The target is a bacterial VWFA domain-containing protein.

Target sequence: MSDLDTEYDNELADNPAKRVPVCLCLDTSSSMSGAPIGEVNQGVDLFYQAVNDHPIAKQAADVCIVTFGNNGVDLVQDFESIRDKSAPSFNAGGYTPMGAAVNEALDRLEERKKEYKDSGTEYFQPWLVIITDGEPTDDISSASRRSSDLANNKKLSIFPIIVEGGDANTLGQFSPLRRPVKLKGLNFKEFFKWLAASIAVVSQSRPGQTVAMPPMDDWAEMNV

Starting minibinder: EKLVLRADEVDIEEVIDLYIVKNKDGEIRFIIEMIVRLPDGSRWYVLGYLKFDNEIIVIKMKKL

Predicted starting complex, target first:
């Protein structure tokens, strides 16, 4: 018997847009104090504004926010539409349980995929944005294997971002296809605006025949 | 001369990938790789810089 008494007024049922699921996995540890946490706060705020300024992106963006720092791993926001919403803000403090945070982000993504399936909602390849200044205080081997397997199977796009002189080697273990990029100041703001613009472009796409294009093998440096 | 596309003036068939690159001068560039259909109906592979104002500065285009 179909459950016709199920609520149809939830956002997934009321909004037919094909979703772009994005998880922001943000370092809010003590070492992020000062300019780094300020850049994170400004960047996330710009991302929310830019998404909401795009009529297509605002309908498609489903955003989850996980922080690692103050209270260990904090699910600040489970996957939800950010349409007409304001960004949260973050304070720096605590340790850097990066492995646990990525595992939480991936767990929330698995649960969101179940919600999409249950509602008949289509979605594009999810995104995981990891922003950190470098050094985990926990074991990352399980989480980095999970994220790497998903990326290698085209089930996840990972954007590994290093702020303020962080060490790229550890963060790179999560991201086999994209090497970490160090961003500061204007480039950091541009990253978030570009991410929002990219959601808009992705959400407008209507796949025809599958075209197998080789990935760029070296995206850390390009002569243009 | 630069070739410029506007994302709101073309039909986007597929976004293949997104890249963040650093050029030889140390400048960060934000790139989109996609397949588009132009208003004349032709299909093109496009690699370009995606700006926040829907402007795509084309690095490479190839007709499919």
């Amino acid at each position: 018997m179909s459950d016709l008494d199920t609520e149809y007024d939830n956002e997934l049922a009321d909004n037919p847009a094909k979703r772009v699921p994005v998880c922001l996995c943000l370092d809010t540890s003590s070492s992020m104090s000062g300019a780094p946490i300020g850049e994170v706060n400004q960047g996330v705020d710009l991302f929310y504004q830019a998404v909401n300024d795009h009529p297509i992106a605002k309908q498609a963006a489903d955003v989850c926010i996980v922080t690692f720092g103050n209270n260990g791993v904090d699910l600040v926001q489970d996957f939800e539409s950010i349409r007409d919403k304001s960004a949260p803000s973050f304070n720096a403090g605590g340790y850097t349980p990066m492995g646990a945070a990525v595992n939480e982000a991936l767990d929330r993504l698995e649960e969101r995929k179940k919600e999409y399936k249950d509602s008949g909602t289509e979605y594009f390849q999810p995104w995981l944005v990891i922003i950190t200044d470098g050094e985990p205080t926990d074991d990352i081997s399980s989480a980095s294997r999970r994220s790497s397997d998903l990326a290698n199977n085209k089930k996840l796009s990972i954007f590994p971002i290093i702020v303020e002189g962080g060490d790229a080697n550890t963060l790179g273990q999560f991201s086999p296809l994209r090497r970490p990029v160090k961003l500061k100041g204007l480039n950091f703001k541009e990253f978030f605006k570009w991410l929002a613009a990219s959601i808009a472009v992705v959400s407008q796409s209507r796949p025809g025949q599958t075209v197998a294009m080789p990935p760029m093998d070296d995206w850390a440096e390009m002569n243009v | 001369e630069k070739l410029v596309l506007r994302a709101d003036e073309v039909d986007i068939e597929e976004v293949i990938d997104l890249y963040i690159v650093k050029n030889k001068d140390g400048e960060i560039r934000f790139i989109i790789e996609m397949i588009v259909r132009l208003p004349d109906g032709s299909r093109w592979y496009v690699l370009g810089y995606l700006k926040f104002d829907n402007e795509i500065i084309v690095i490479k285009m190839k007709k499919l």

Every structure and effect described here is a computational prediction, not a measurement.

## Variant 1: Ile16Lys/Val21Ser

Both substitutions fall in the binder's second strand, where Ile16 rests against target Met213 and Val21 has no steady partner. Predicted affinity increases, and this becomes the best design so far, the base for later variants until one improves on it. Lys16 keeps the Met213 contact and hydrogen-bonds to the backbone of target Val211, as does binder Glu14, while binder Glu13 pairs with target Arg206. These polar links probably outweigh a lost backbone bond to Arg206, though Ser21 may also contribute.

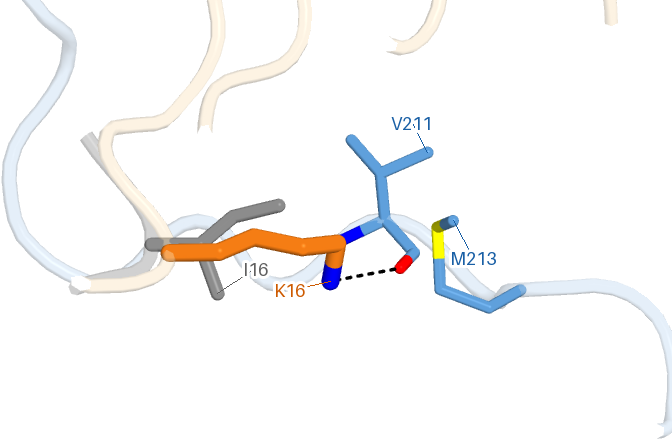
Ile16Lys, with the old side chain in gray, the new one in orange, and target Val211 and Met213 in blue. Each close-up shows one of several predicted models, with close polar atoms joined by dashes; the text counts only contacts that most of the models share.

## Variant 2: Phe30Gln/Lys60Ser

Phe30, in the binder's third strand, lies against target Glu190, Phe191 and Trp194; Lys60, in the fifth, grazes target Met222. Computed binding goes down sharply. Gln30 retains only Trp194, and Ser60 makes no lasting contact. A polar amide is probably a poor replacement for a ring on this aromatic surface.

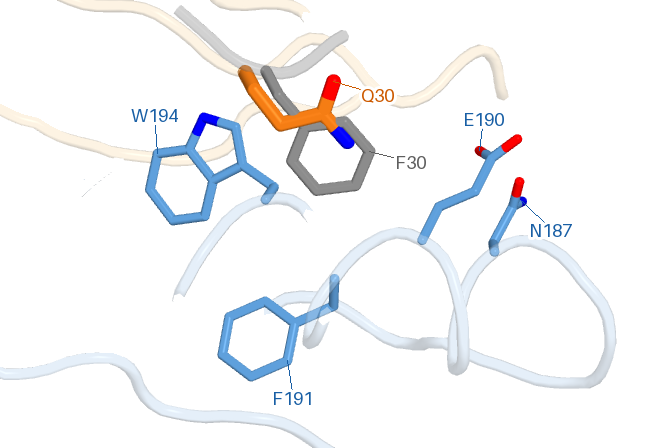
Phe30Gln beside target Glu190, Phe191 and Trp194.

## Variant 3: Ala7Leu/Tyr45Arg

Binder loop residue Ala7 brushes target Val201 and Gln204, while fourth-strand Tyr45 sits on target Met213 and Trp219. The pair is expected to reduce affinity greatly. No reliable pose emerges, so I can only suspect that arginine suits this nonpolar patch poorly or that leucine crowds the loop.

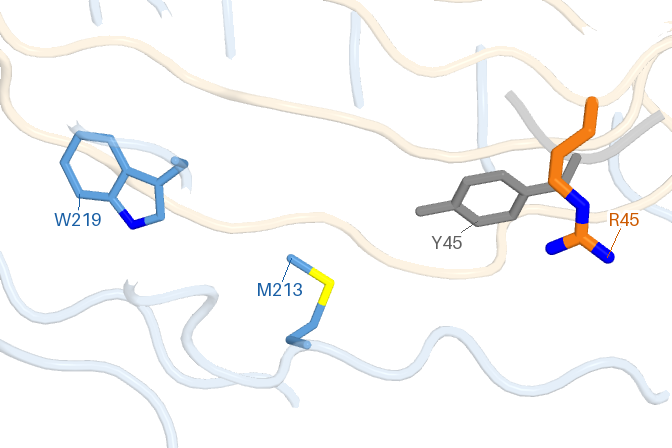
Tyr45Arg with target Met213 and Trp219.

## Variant 4: Glu13Asp/Leu50Tyr

The binder's second-strand Glu13 forms a salt bridge with target Arg206, and fourth-strand Leu50 nestles among target Trp194, Ala197, Ser198 and Val201. This variant is expected to be a weaker binder. The shorter Asp13 loses the bridge, and Tyr50 keeps only Trp194 and Ala197, perhaps because its ring fits the helix less closely. Either loss could be responsible.

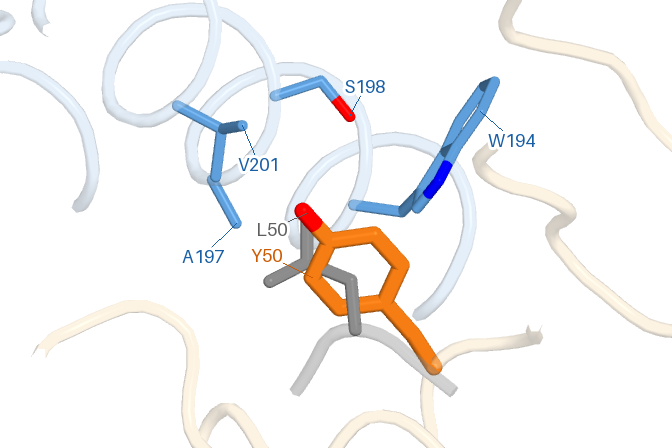
Leu50Tyr against target Trp194, Ala197, Ser198 and Val201.

## Variant 5: Phe52Tyr/Asn54Ser

In a binder loop, Phe52 touches target Glu190 and Lys193, and Asn54 leans on and hydrogen-bonds to target His54. Predicted affinity is essentially unchanged, so neither substitution is kept. Tyr52 still meets Lys193 and Ser54 preserves the hydrogen bond, suggesting that these similar side chains do much the same job.

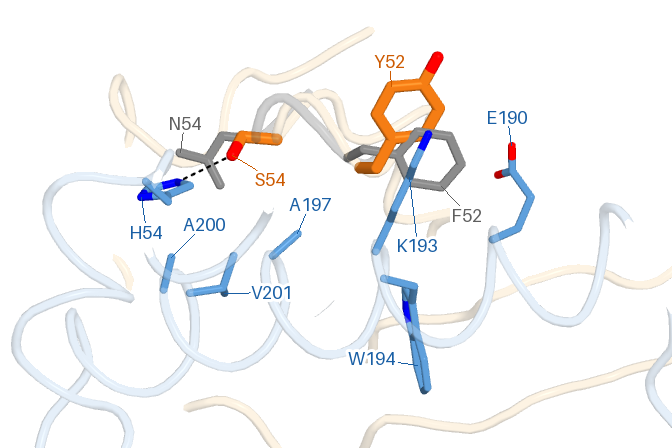
Phe52Tyr/Asn54Ser near target His54, Glu190 and Lys193.

## Variant 6: Ile31Gly/Leu47Lys

Ile31, in the binder's third strand, only just reaches target Trp194; fourth-strand Leu47 has no steady target contact. Computed binding goes up, and both substitutions carry forward. The Gly31 backbone hydrogen-bonds to Trp194, and binder Leu18 regains its starting contact with target Phe159. Removing the side chain may let the strand settle closer, although Lys47, still off the interface, could act indirectly.

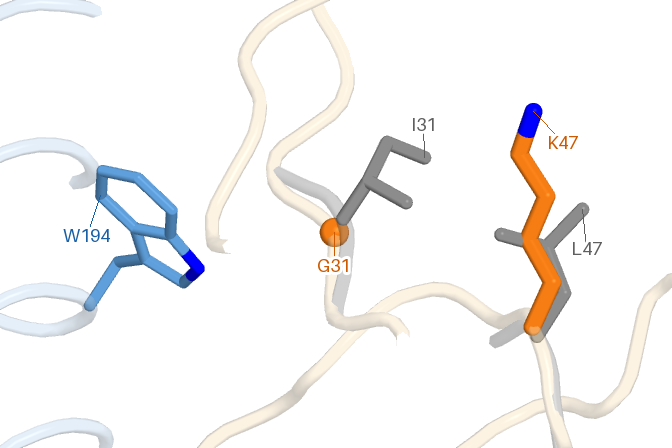
Ile31Gly/Leu47Lys with target Trp194.

## Variant 7: Glu13Trp/Phe30Val

Binder Glu13 now skims the target loop around Arg206, while Phe30 still covers target Glu190, Phe191 and Trp194. These substitutions are expected to hurt badly. The binder cannot be placed with confidence. Valine is hydrophobic but small, so position 30 may need bulk as well, though the large Trp13 could also be at fault.

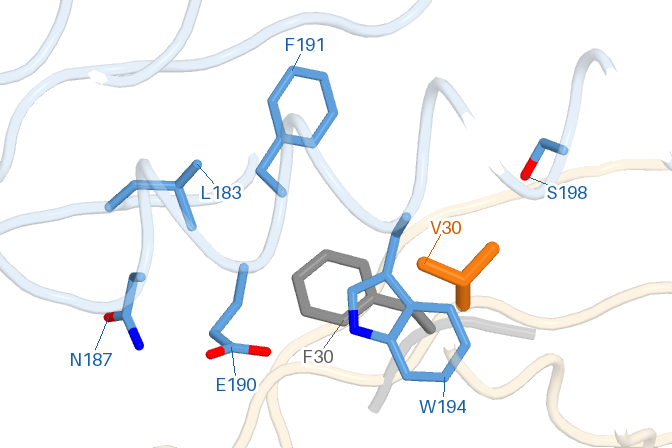
Phe30Val among target Leu183, Glu190, Phe191 and Trp194.

## Variant 8: Met34Leu/Asn54Pro

The binder's third-strand Met34 lightly touches target Val201, and its loop residue Asn54 hydrogen-bonds to target His54. The pair is expected to enhance affinity and joins the best design so far. Leu34 remains marginal, whereas Pro54 trades the hydrogen bond for packing against target Ala197, Ala200 and Val201. Binder Ile12 also recovers its backbone bond to target Arg206. Proline plausibly suits this nonpolar helix face and stiffens the loop, but its effect is not isolated.

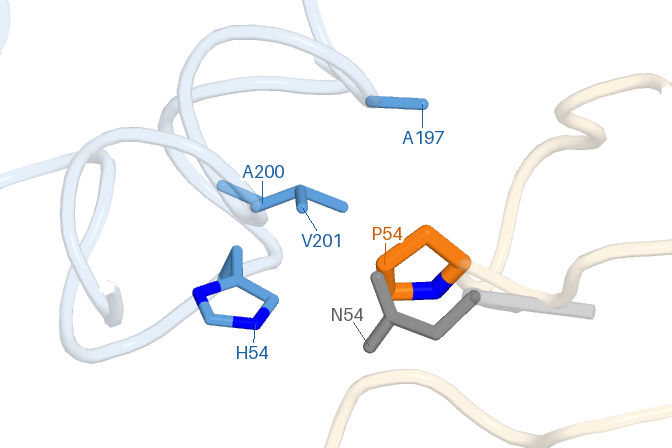
Asn54Pro with target His54, Ala197, Ala200 and Val201.

## Variant 9: Leu18Gln/Lys51Tyr

Leu18, in the binder's second strand, sits among target Trp127, Phe159, Trp194 and Ser198; fourth-strand Lys51 forms a salt bridge with target Glu190. Predicted affinity decreases steeply. There is no trustworthy pose to inspect, but burying an amide in an aromatic pocket and removing a charge pair could both be costly.

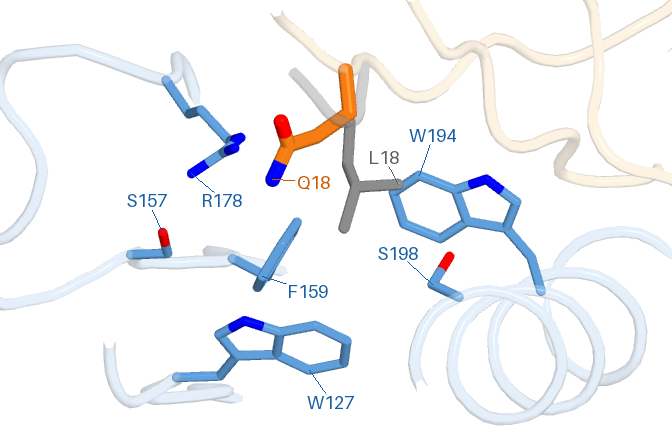
Leu18Gln laid onto the earlier design's pose, near target Trp127, Phe159 and Trp194.

## Variant 10: Ala7Arg/Asp8Glu

Both binder loop residues graze target Gln204, and Ala7 also brushes target Val201. The result is expected to be a much weaker binder. Arg7 lies against Gln204 and hydrogen-bonds to it, while Glu8 has no steady partner. These contacts do not explain the drop.

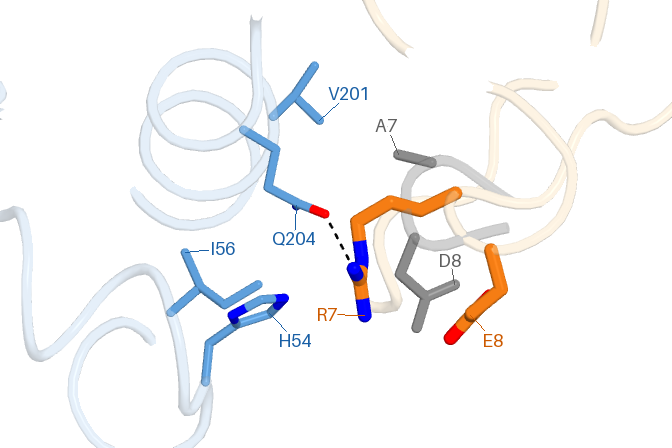
Ala7Arg/Asp8Glu near target Val201 and Gln204.

## Variant 11: Glu33Lys/Ile57Leu

The binder's third-strand Glu33 makes glancing contact with target Met213, and fifth-strand Ile57 rests on target Val224. Computed binding goes far down. The placement is too uncertain to show why; the charge reversal and the altered branching at position 57 are both candidates.

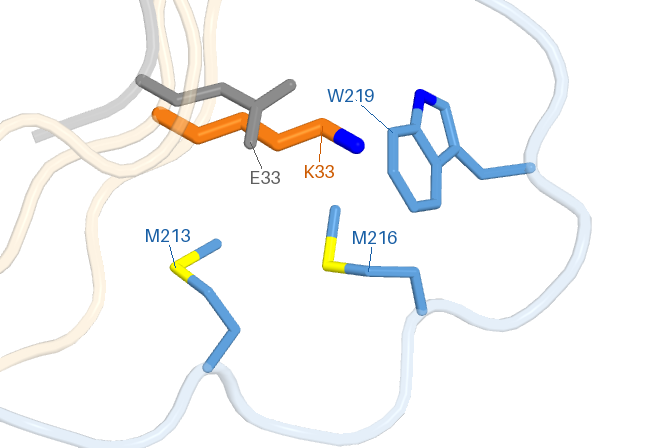
Glu33Lys laid onto the earlier design's pose, with target Met213, Met216 and Trp219.

## Variant 12: Leu18Phe/Lys60Ile

Binder Leu18 occupies the pocket lined by target Trp127, Phe159 and Trp194, while Lys60 now brushes target Trp219. Predicted affinity decreases substantially. Phe18 keeps leucine's contacts and adds target Val202, and Ile60 stays peripheral. The contacts offer no clear explanation, though the larger ring may strain the pocket.

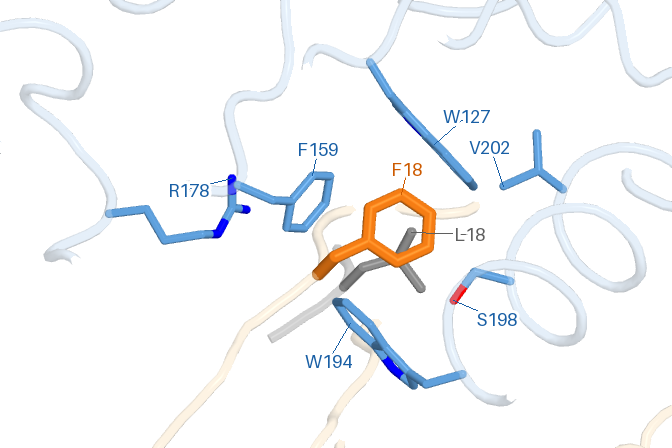
Leu18Phe among target Trp127, Phe159, Trp194 and Val202.

## Variant 13: Ile28Ser/Leu64Thr

Ile28, in the binder's third strand, contacts target Leu183 and Asn187, and the terminal Leu64 lies on target Pro214. The changes are expected to hurt. Ser28 keeps only Asn187, Thr64 disengages, and the binder shifts, with Pro54 leaving target Ala197. The smaller polar side chains probably weaken two hydrophobic footholds.

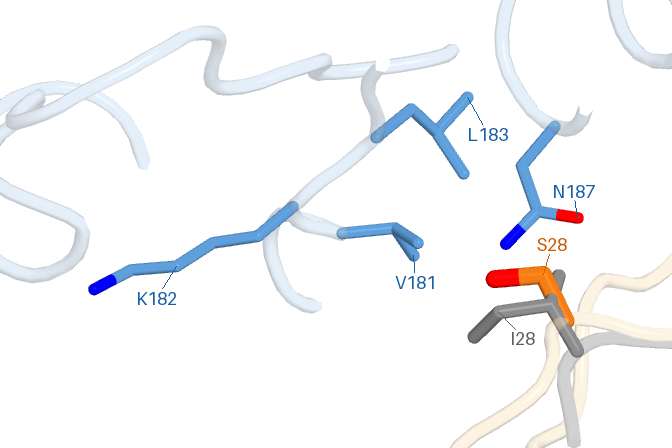
Ile28Ser beside target Val181, Leu183 and Asn187.

## Variant 14: Tyr19Arg/Leu64Phe

The binder's second-strand Tyr19 scarcely reaches target Trp194, while Leu64 meets target Pro214. This combination is expected to reduce affinity markedly. Neither new residue holds a contact, and the shifted binder loses both the Gly31 bond to Trp194 and Pro54's contact with target Ala197. Both replacements of Leu64 accompany a shift, hinting that it steadies the pose.

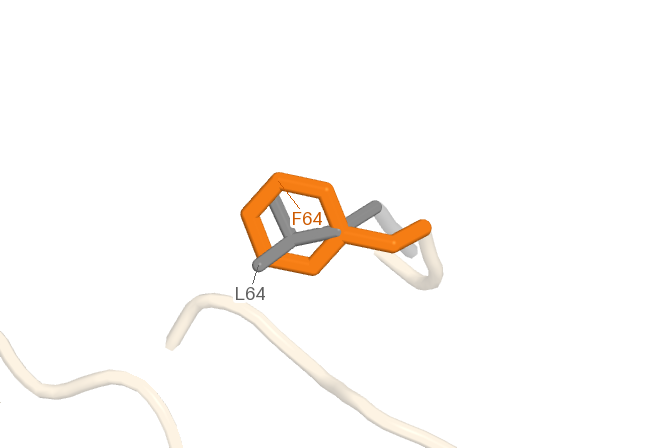
Leu64Phe, with the old binder laid onto the new pose and no target residue close enough to draw.

## Variant 15: Lys22Glu/Tyr45Lys

Lys22, in the binder's second strand, has no steady target partner; Tyr45 now lies against target Met213 and Pro214. Computed binding goes down a long way. Neither Glu22 nor Lys45 engages the target, and the binder moves, again parting Pro54 from target Ala197. Losing the ring is a plausible cause, though the charge reversal may matter too.

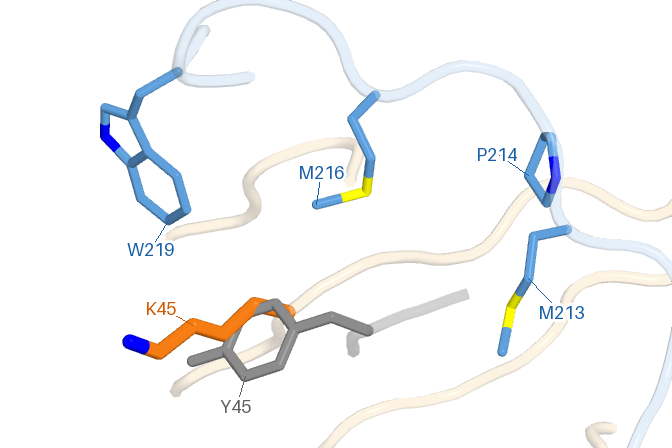
Tyr45Lys with target Met213, Pro214, Met216 and Trp219.

## Variant 16: Lys16Pro/Tyr45Arg

Binder Lys16 hydrogen-bonds to the backbone of target Val211, and Tyr45 covers target Met213 and Pro214. A far weaker binder is expected. Pro16 loses that bond and touches target Val202, binder Val15 leaves target Val201 and Val202, and Arg45 finds no steady partner. Proline probably distorts the strand, compounding the loss of tyrosine.

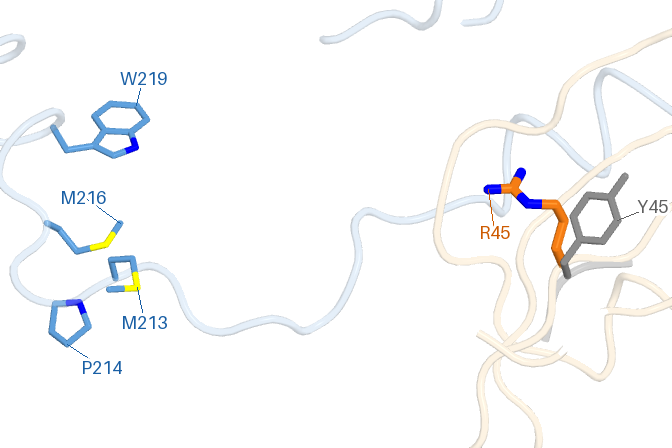
Tyr45Arg near target Met213, Pro214, Met216 and Trp219.

## The final design

The best design overall is variant 8, carrying Ile16Lys/Val21Ser/Ile31Gly/Met34Leu/Leu47Lys/Asn54Pro. It is expected to be a much stronger binder than the starting design, and its modelled interface is confident.

Final sequence: EKLVLRADEVDIEEVKDLYISKNKDGEIRFGIELIVRLPDGSRWYVKGYLKFDPEIIVIKMKKL

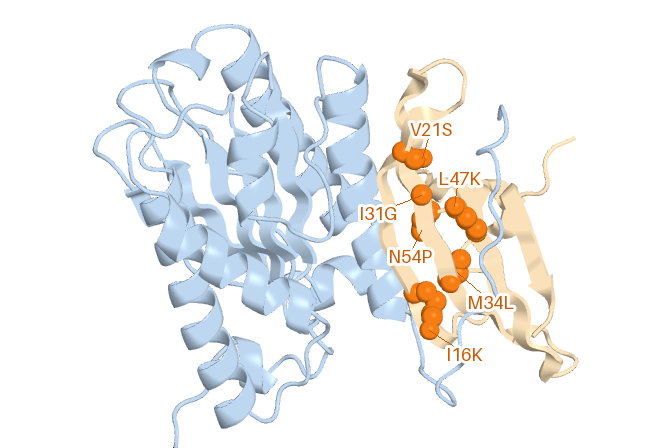
The final complex, with the target in pale blue, the binder in pale orange and side chains that differ from the start as orange spheres.

## What this target wants

The predictions favor a hydrophobic sheet laid against the target helix from Glu190 to Val202. Binder Leu18 fills the aromatic pocket, Ile20 and Phe30 cover target Phe191 and Trp194, and Leu50 and Pro54 follow the helix toward Val201. Because substitutions come in pairs, individual preferences are inferred: leucine at 18 and 50, an aromatic ring at 30, glycine at 31 and proline at 54. Around this core, binder Ile28, Tyr45 and Leu64 supply nonpolar contact with target Leu183, Met213 and Pro214.

The favored polar links join binder Lys16 to the target Val211 backbone, and binder Asp11, Asp17 and Lys51 to target Arg206, Arg178 and Glu190, respectively. The predictions argue against polar side chains at binder positions 18, 28 and 30, positive charge at 45, and rings replacing leucine at 18, 50 or 64. Extra contacts alone, as with binder Arg7 or Phe18, do not ensure higher predicted affinity.